User: The target is the bacterial molybdopterin synthase catalytic subunit.

Target sequence: MILVDITDSVLDPLIALGHCCADSHGAADLFIGRVRNLNEGRPVTAVSYDLHPVLCRNIFEKISQEALEQWGEHIHVFLAHRQGRLDVGEASVIAAVSSPHRAHSFEACRYLVEQMKVRAPIWKQEHYVDGDSEWIKGHVLRNPA

Starting minibinder: MTLESLAAEGLITIVEDDGVLYAVARARDFTRAIRDLLESAGFTPAEDPSLSLREFRVERLPASMQ

Modelled complex:
Amino acid sequence: MILVDITDSVLDPLIALGHCCADSHGAADLFIGRVRNLNEGRPVTAVSYDLHPVLCRNIFEKISQEALEQWGEHIHVFLAHRQGRLDVGEASVIAAVSSPHRAHSFEACRYLVEQMKVRAPIWKQEHYVDGDSEWIKGHVLRNPA
Amino acid sequence: MTLESLAAEGLITIVEDDGVLYAVARARDFTRAIRDLLESAGFTPAEDPSLSLREFRVERLPASMQ
């Protein structure tokens, strides 16, 4: 059961947890990516996210289908990203998985986040207290090889 | 300059959808050098109206050319 979304509205973790629920599912995992007040030592007031909403939604659907193929067609998957200007503390991305047992929930949820970072057409601009960054890749890979 | 280096720098993102590769860039990042590199690799502008957004440039490489 897949639910993906690209929105300019506030992301609600309770919608993700409500989707990632079934009587046969003993585990659910939730990842929330939030705007932080610091980037590379500089105070941040907001981050703007730019994304291609059609292709981003399509790749979220594909990543979610891949998770079902790897961890079972019965798992529930939620993957959503917010676009536009976000203040510090606001959620830019929510990923969630429910499954019968916790190992698959952990593994699939990590897969959603890591594949989104690699594959989704998302850019960001940091709004520092003293100026704005260039537009850069929206989610930076720690080990991009 | 390679497609891999452009993707690593975040100047383009390669998206696969239904066996088609798309190269997506912000319009402001879409230089002549990037366009020429994509063209030499067989990409052409995406013609699907649903992908035609002013803020972006979208190029496609169909599975038959991969």

Advisor: Every structure and binding effect described here is a computed prediction, not a measurement.

User: What does L37->A/S50->E do to the binder?

Advisor: It is predicted to be neutral, so the starting design remains the parent sequence. Helix position 37 has no lasting target contact, and loop position 50 only grazes target H52 and V54 before and after. Target L55 trades its contact with binder Y22 for one with D17.

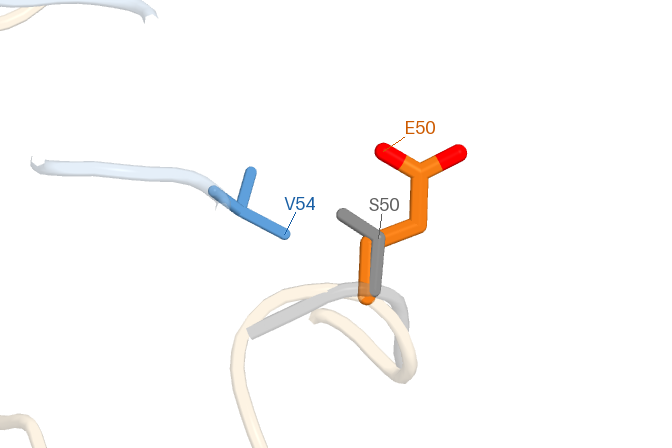
S50->E beside target V54, with the old side chain gray, the new one orange and the target blue. Throughout, dashed lines are the polar contacts of just the one model drawn; only those that persist from model to model count as bonds in the text.

User: What about G10->F/L51->R?

Advisor: This variant scores far below the parent sequence, and no reliable complex emerges. Both binder loop residues normally make backbone hydrogen bonds, G10 to target W123 and L51 to target H52. The leucine also rests against target V54 and L55, a nonpolar patch that may suit arginine poorly.

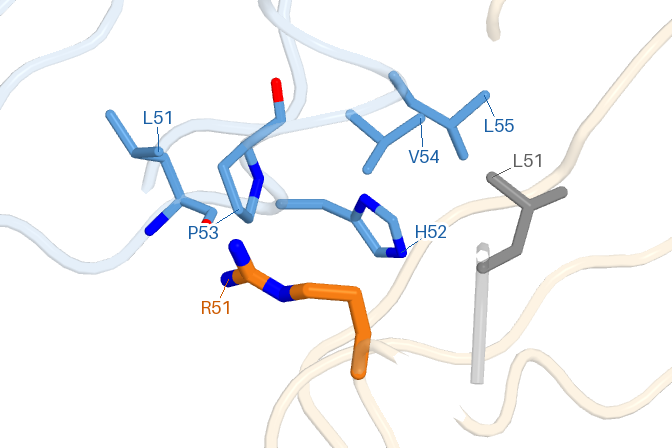
L51->R overlaid on the parent pose, near target H52, V54 and L55.

User: And Y22->D/L53->M/F56->H?

Advisor: It is predicted to be strongly deleterious, leaving the binding mode uncertain. In the parent sequence, Y22 touches target L55, L53 meets target H52 and P53, and F56 lies against target D50, L51, H52 and W123. Making both aromatic strand residues more polar plausibly sacrifices hydrophobic packing.

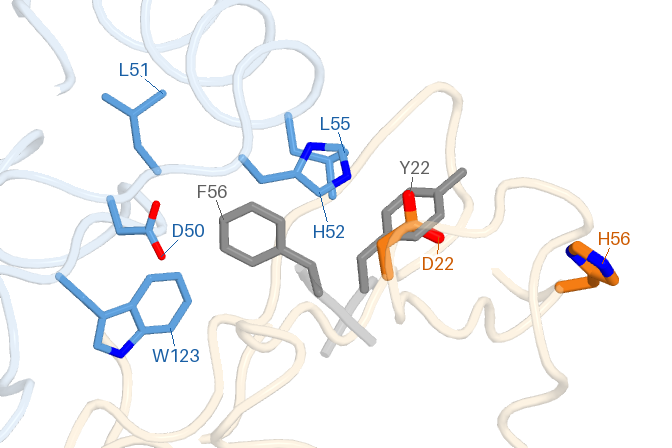
F56->H and Y22->D overlaid on the parent pose, near target H52, L55 and W123.

User: How does T13->I/S50->E fare?

Advisor: It scores above the parent sequence and replaces it. Position 13, on the first strand, keeps its contacts with target P121 and W123, and isoleucine probably suits those rings better than polar threonine. E50 remains peripheral and has already appeared in a neutral variant, which points toward I13 without isolating it.

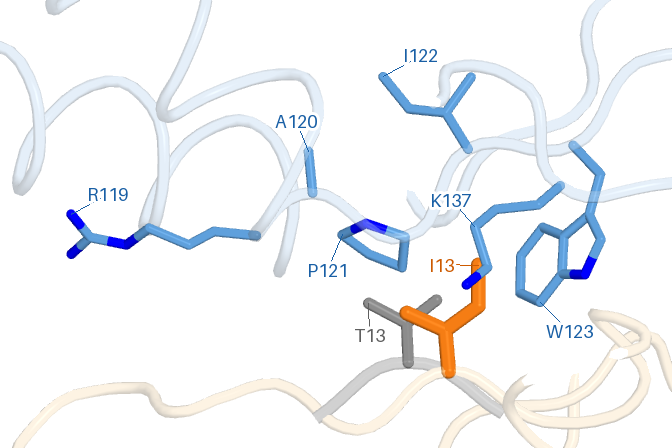
T13->I beside target P121 and W123.

User: What happens with D17->N/L21->R/A46->S?

Advisor: The swaps are predicted to be beneficial, and all three carry forward. On the first strand, N17 retains aspartate's hydrogen bond to target N58 and its contact with target L55, though it packs less against N58. An uncharged amide may sit more comfortably beside leucine. Positions 21 and 46 make no persistent target contact, but could still contribute.

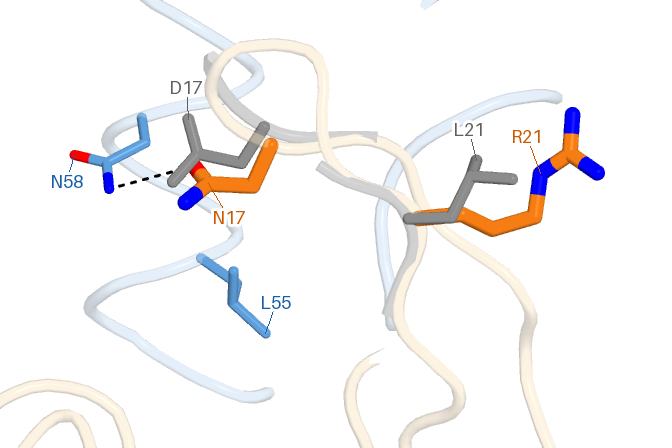
D17->N and L21->R, with target L55 and N58.

User: What about I13->W/F56->A/S64->R?

Advisor: That scores far below the parent sequence. W13 reaches further, adding target V118, R119 and A120 and a hydrogen bond to the target's I122 backbone. But A56 only brushes target H52, giving up phenylalanine's broad packing, while position 64 stays off the interface. Either the lost ring or the added bulk could be responsible.

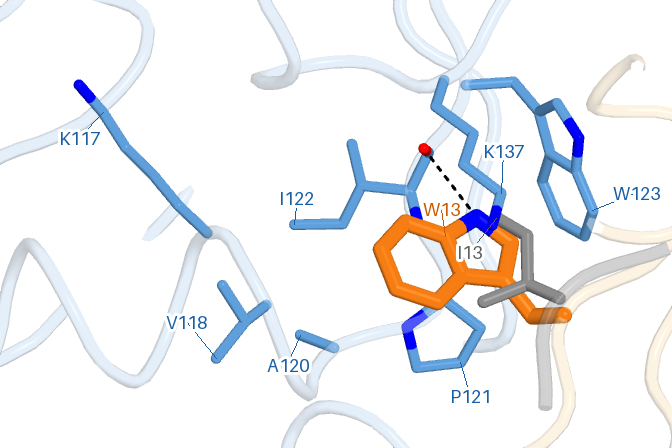
I13->W among target V118, P121, I122 and W123.

User: And E16->T/L53->I?

Advisor: The pair is predicted to be highly deleterious. Strand position 16 loses a faint contact with target I59. I53 still meets target H52 and P53, but the binder shifts, and its L51 leaves target V54. Isoleucine branches closer to the backbone than leucine, which may disturb this loop.

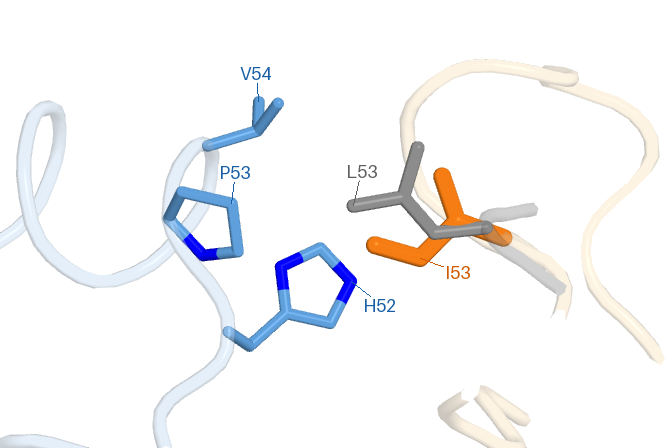
L53->I beside target H52, P53 and V54.

User: What does L37->A/F43->L do?

Advisor: It scores above the parent sequence and takes its place. Neither helix position 37 nor loop position 43 holds a target contact before or after. Binder V15 gains target L55, while binder L51 loses target V54. These contacts don't explain the gain, which may arise within the binder's own fold.

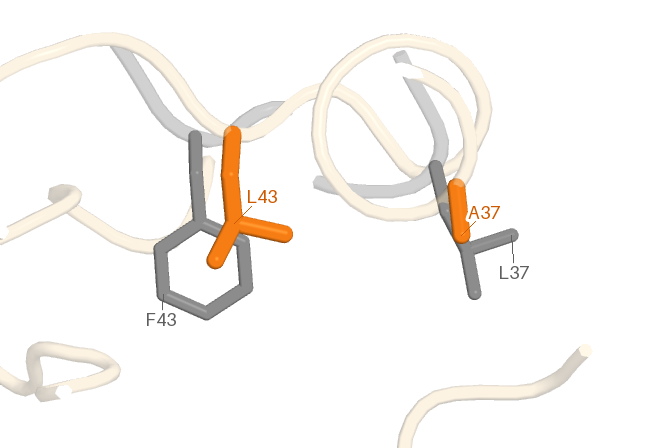
L37->A and F43->L, with no target residue close enough to show.

User: How about L53->T/F56->V?

Advisor: A strongly deleterious effect is predicted. T53 loses target P53 and hardly reaches target H52, while V56 keeps H52 and W123 but loses the target's D50 and L51. Binder V15 and V24 also part from target L55. The smaller side chains seem unable to cover this surface.

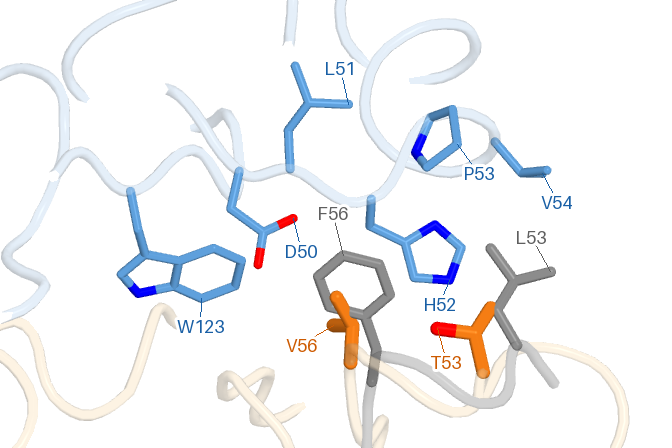
F56->V and L53->T near target D50, L51, H52, P53 and W123.

User: And N17->A/E50->R?

Advisor: This variant scores below the parent sequence. Alanine cannot make asparagine's hydrogen bond to target N58 and scarcely reaches target L55, although binder D18 picks up a bond to N58. Position 50 skims target V54 either way, so the losses at 17 are the likelier cause.

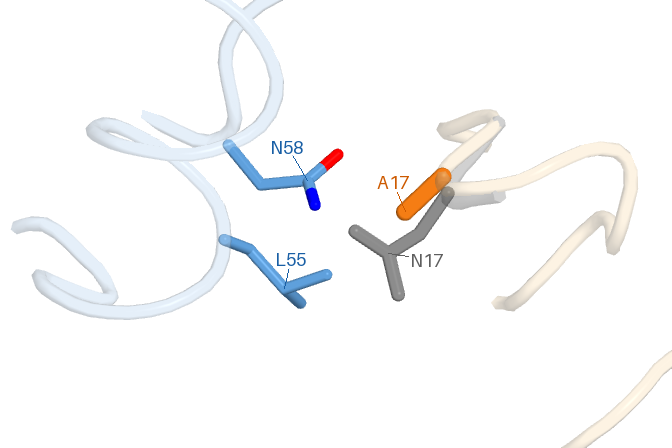
N17->A beside target L55 and N58.

User: What comes of N17->Q/R26->E?

Advisor: It scores far below the parent sequence, with no dependable placement on the target. R26, on the second strand, normally forms a salt bridge with target D50 and lies against target W123 and W135. Glutamate would probably repel D50, and the longer Q17 may fit target N58 less well.

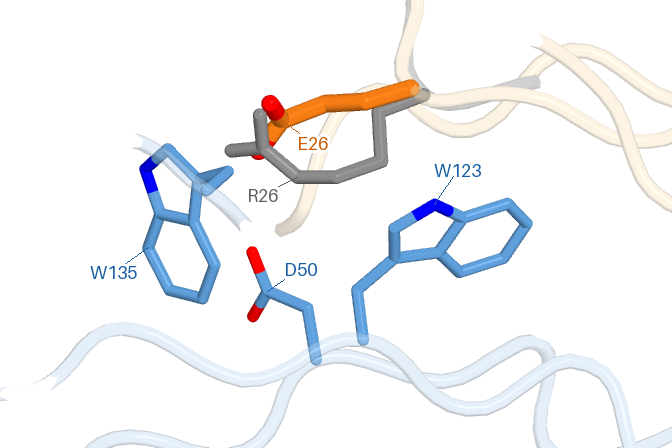
R26->E with target D50, W123 and W135.

User: What about N17->D/V24->M/L53->P?

Advisor: These swaps are predicted to be very deleterious. D17 keeps its partners, and strand residue M24 keeps valine's contacts with target H52, L55, P121 and W123. However, the proline at binder position 53 loses target P53, and binder G10 loses its bond to W123. Methionine's length or proline's rigidity may unsettle the fit.

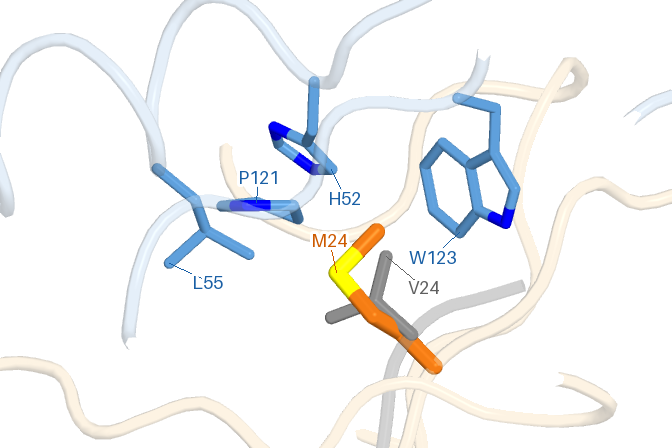
V24->M among target H52, L55, P121 and W123.

User: And G10->Y/F56->R?

Advisor: The variant falls far below the parent sequence in score, and its position on the target is unresolved. Tyrosine may crowd the loop that bonds to target W123, while arginine puts a charge where phenylalanine packs between target H52 and W123.

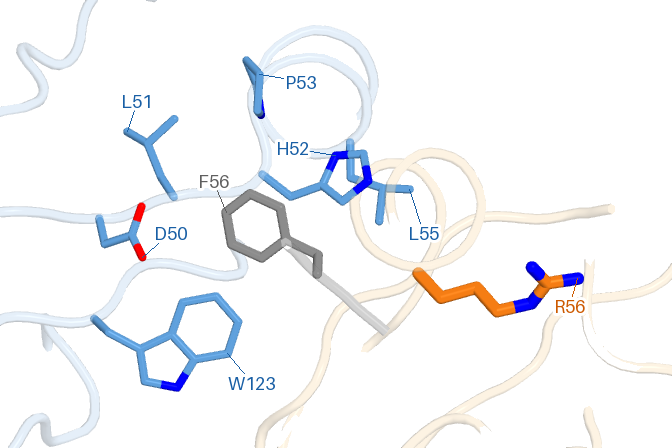
F56->R overlaid on the parent pose, near target D50, H52 and W123.

User: How does I13->W/A25->V do?

Advisor: It scores far below the parent sequence. W13 again spreads over target V118 through W123, and strand position 25 only grazes W123 before and after. Meanwhile, binder N17 loses its bond to target N58, V24 loses target L55, and F56 loses target D50. Tryptophan may be gaining local contacts at the expense of the wider fit.

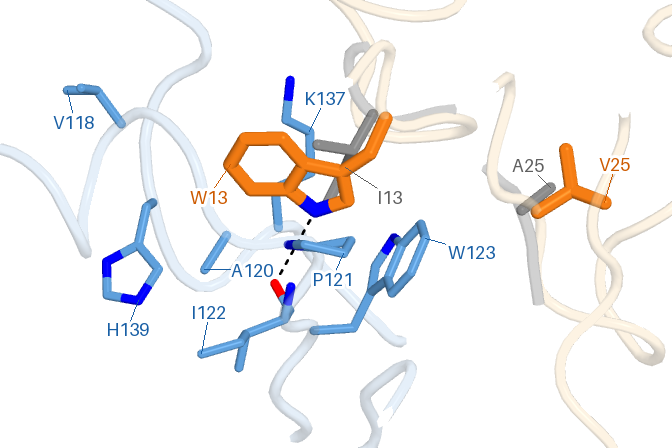
I13->W and A25->V near target V118, P121, I122 and W123.

User: What about V15->I/V24->T?

Advisor: Both swaps together are predicted to be strongly deleterious, yielding no trustworthy complex. The two strand valines share target L55 and P121, with V15 also touching target I59. An extra carbon at 15 may crowd this nonpolar surface, or a hydroxyl at 24 may be buried without a partner.

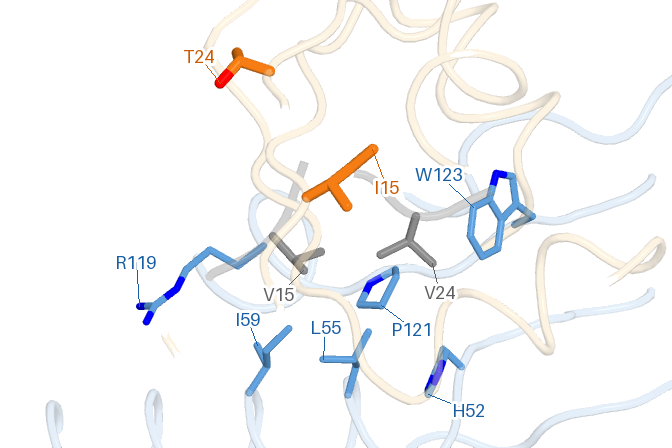
V24->T and V15->I overlaid on the parent pose, near target L55, I59, P121 and W123.

User: And G10->A/I13->M?

Advisor: The predicted effect is neutral, so the parent sequence stays. A10 preserves the backbone bond to target W123 and adds contact with target I136 and K137. M13 keeps target P121 and W123 and reaches I122 and K137. A methyl group and a flexible nonpolar chain appear to fit, without a net gain.

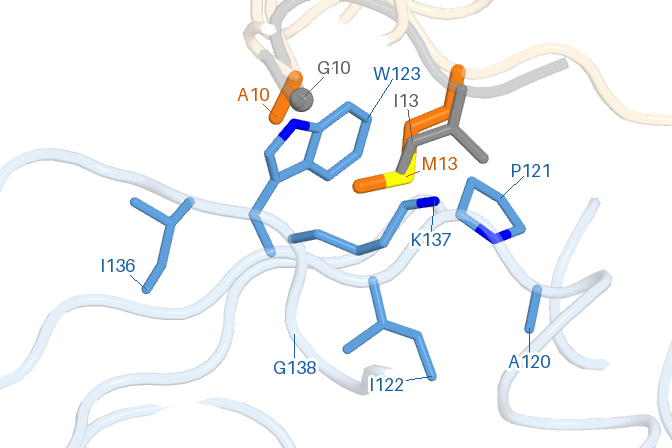
I13->M and G10->A near target P121, W123, I136 and K137.

User: What does A8->E/A41->L do?

Advisor: It scores far below the parent sequence. Both positions lie in binder helices and lack stable target contacts before and after, so the contacts offer no explanation. Larger side chains might disrupt the binder's own packing.

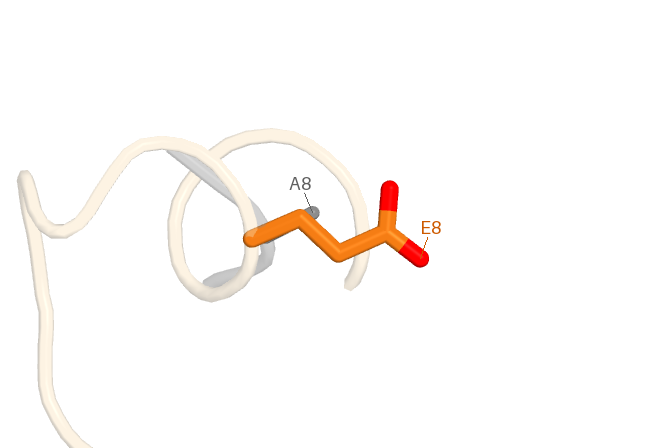
A8->E, with no target residue near enough to show.

User: Which design is best overall, and what does this target want?

Advisor: The best carries T13->I/D17->N/L21->R/L37->A/F43->L/A46->S/S50->E. It scores far above the starting design and has a confidently modelled interface.

Its sequence is: MTLESLAAEGLIIIVENDGVRYAVARARDFTRAIRDALESAGLTPSEDPELSLREFRVERLPASMQ

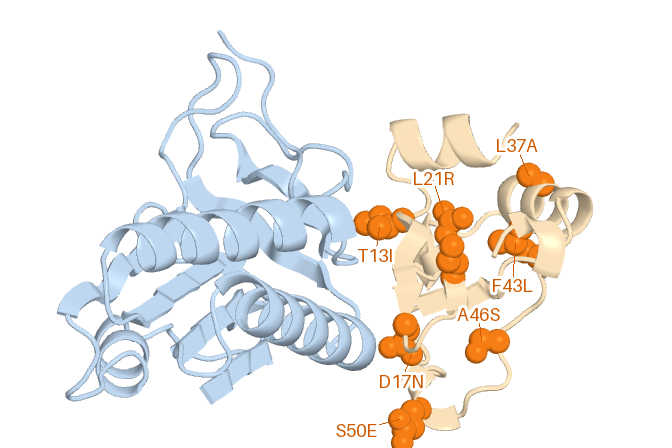
The final complex, with the target pale blue, the binder pale orange and the changed side chains as orange spheres.

The predictions favor a close-fitting hydrophobic surface against target H52, L55, I59, P121 and W123. On the binder's strands, that means isoleucine or perhaps methionine at 13, valines at 15 and 24, and phenylalanine at 56. Loop leucines at 51 and 53 extend the surface over target H52, P53 and L55.

Around it, the favored polar contacts are binder N17 with target N58, binder R26 with target D50, and backbone bonds from binder positions 10 and 51 to target W123 and H52. Position 10 appears to need a small residue, glycine or alanine.

Since every variant combines swaps, individual effects remain inferences. Still, the predictions argue against aromatics at 10, tryptophan at 13, a negative charge at 26, polar residues at 24 or 51, and smaller or polar replacements at 53 and 56. Extra contacts alone do not ensure better predicted binding, and swaps away from the interface can move it in either direction.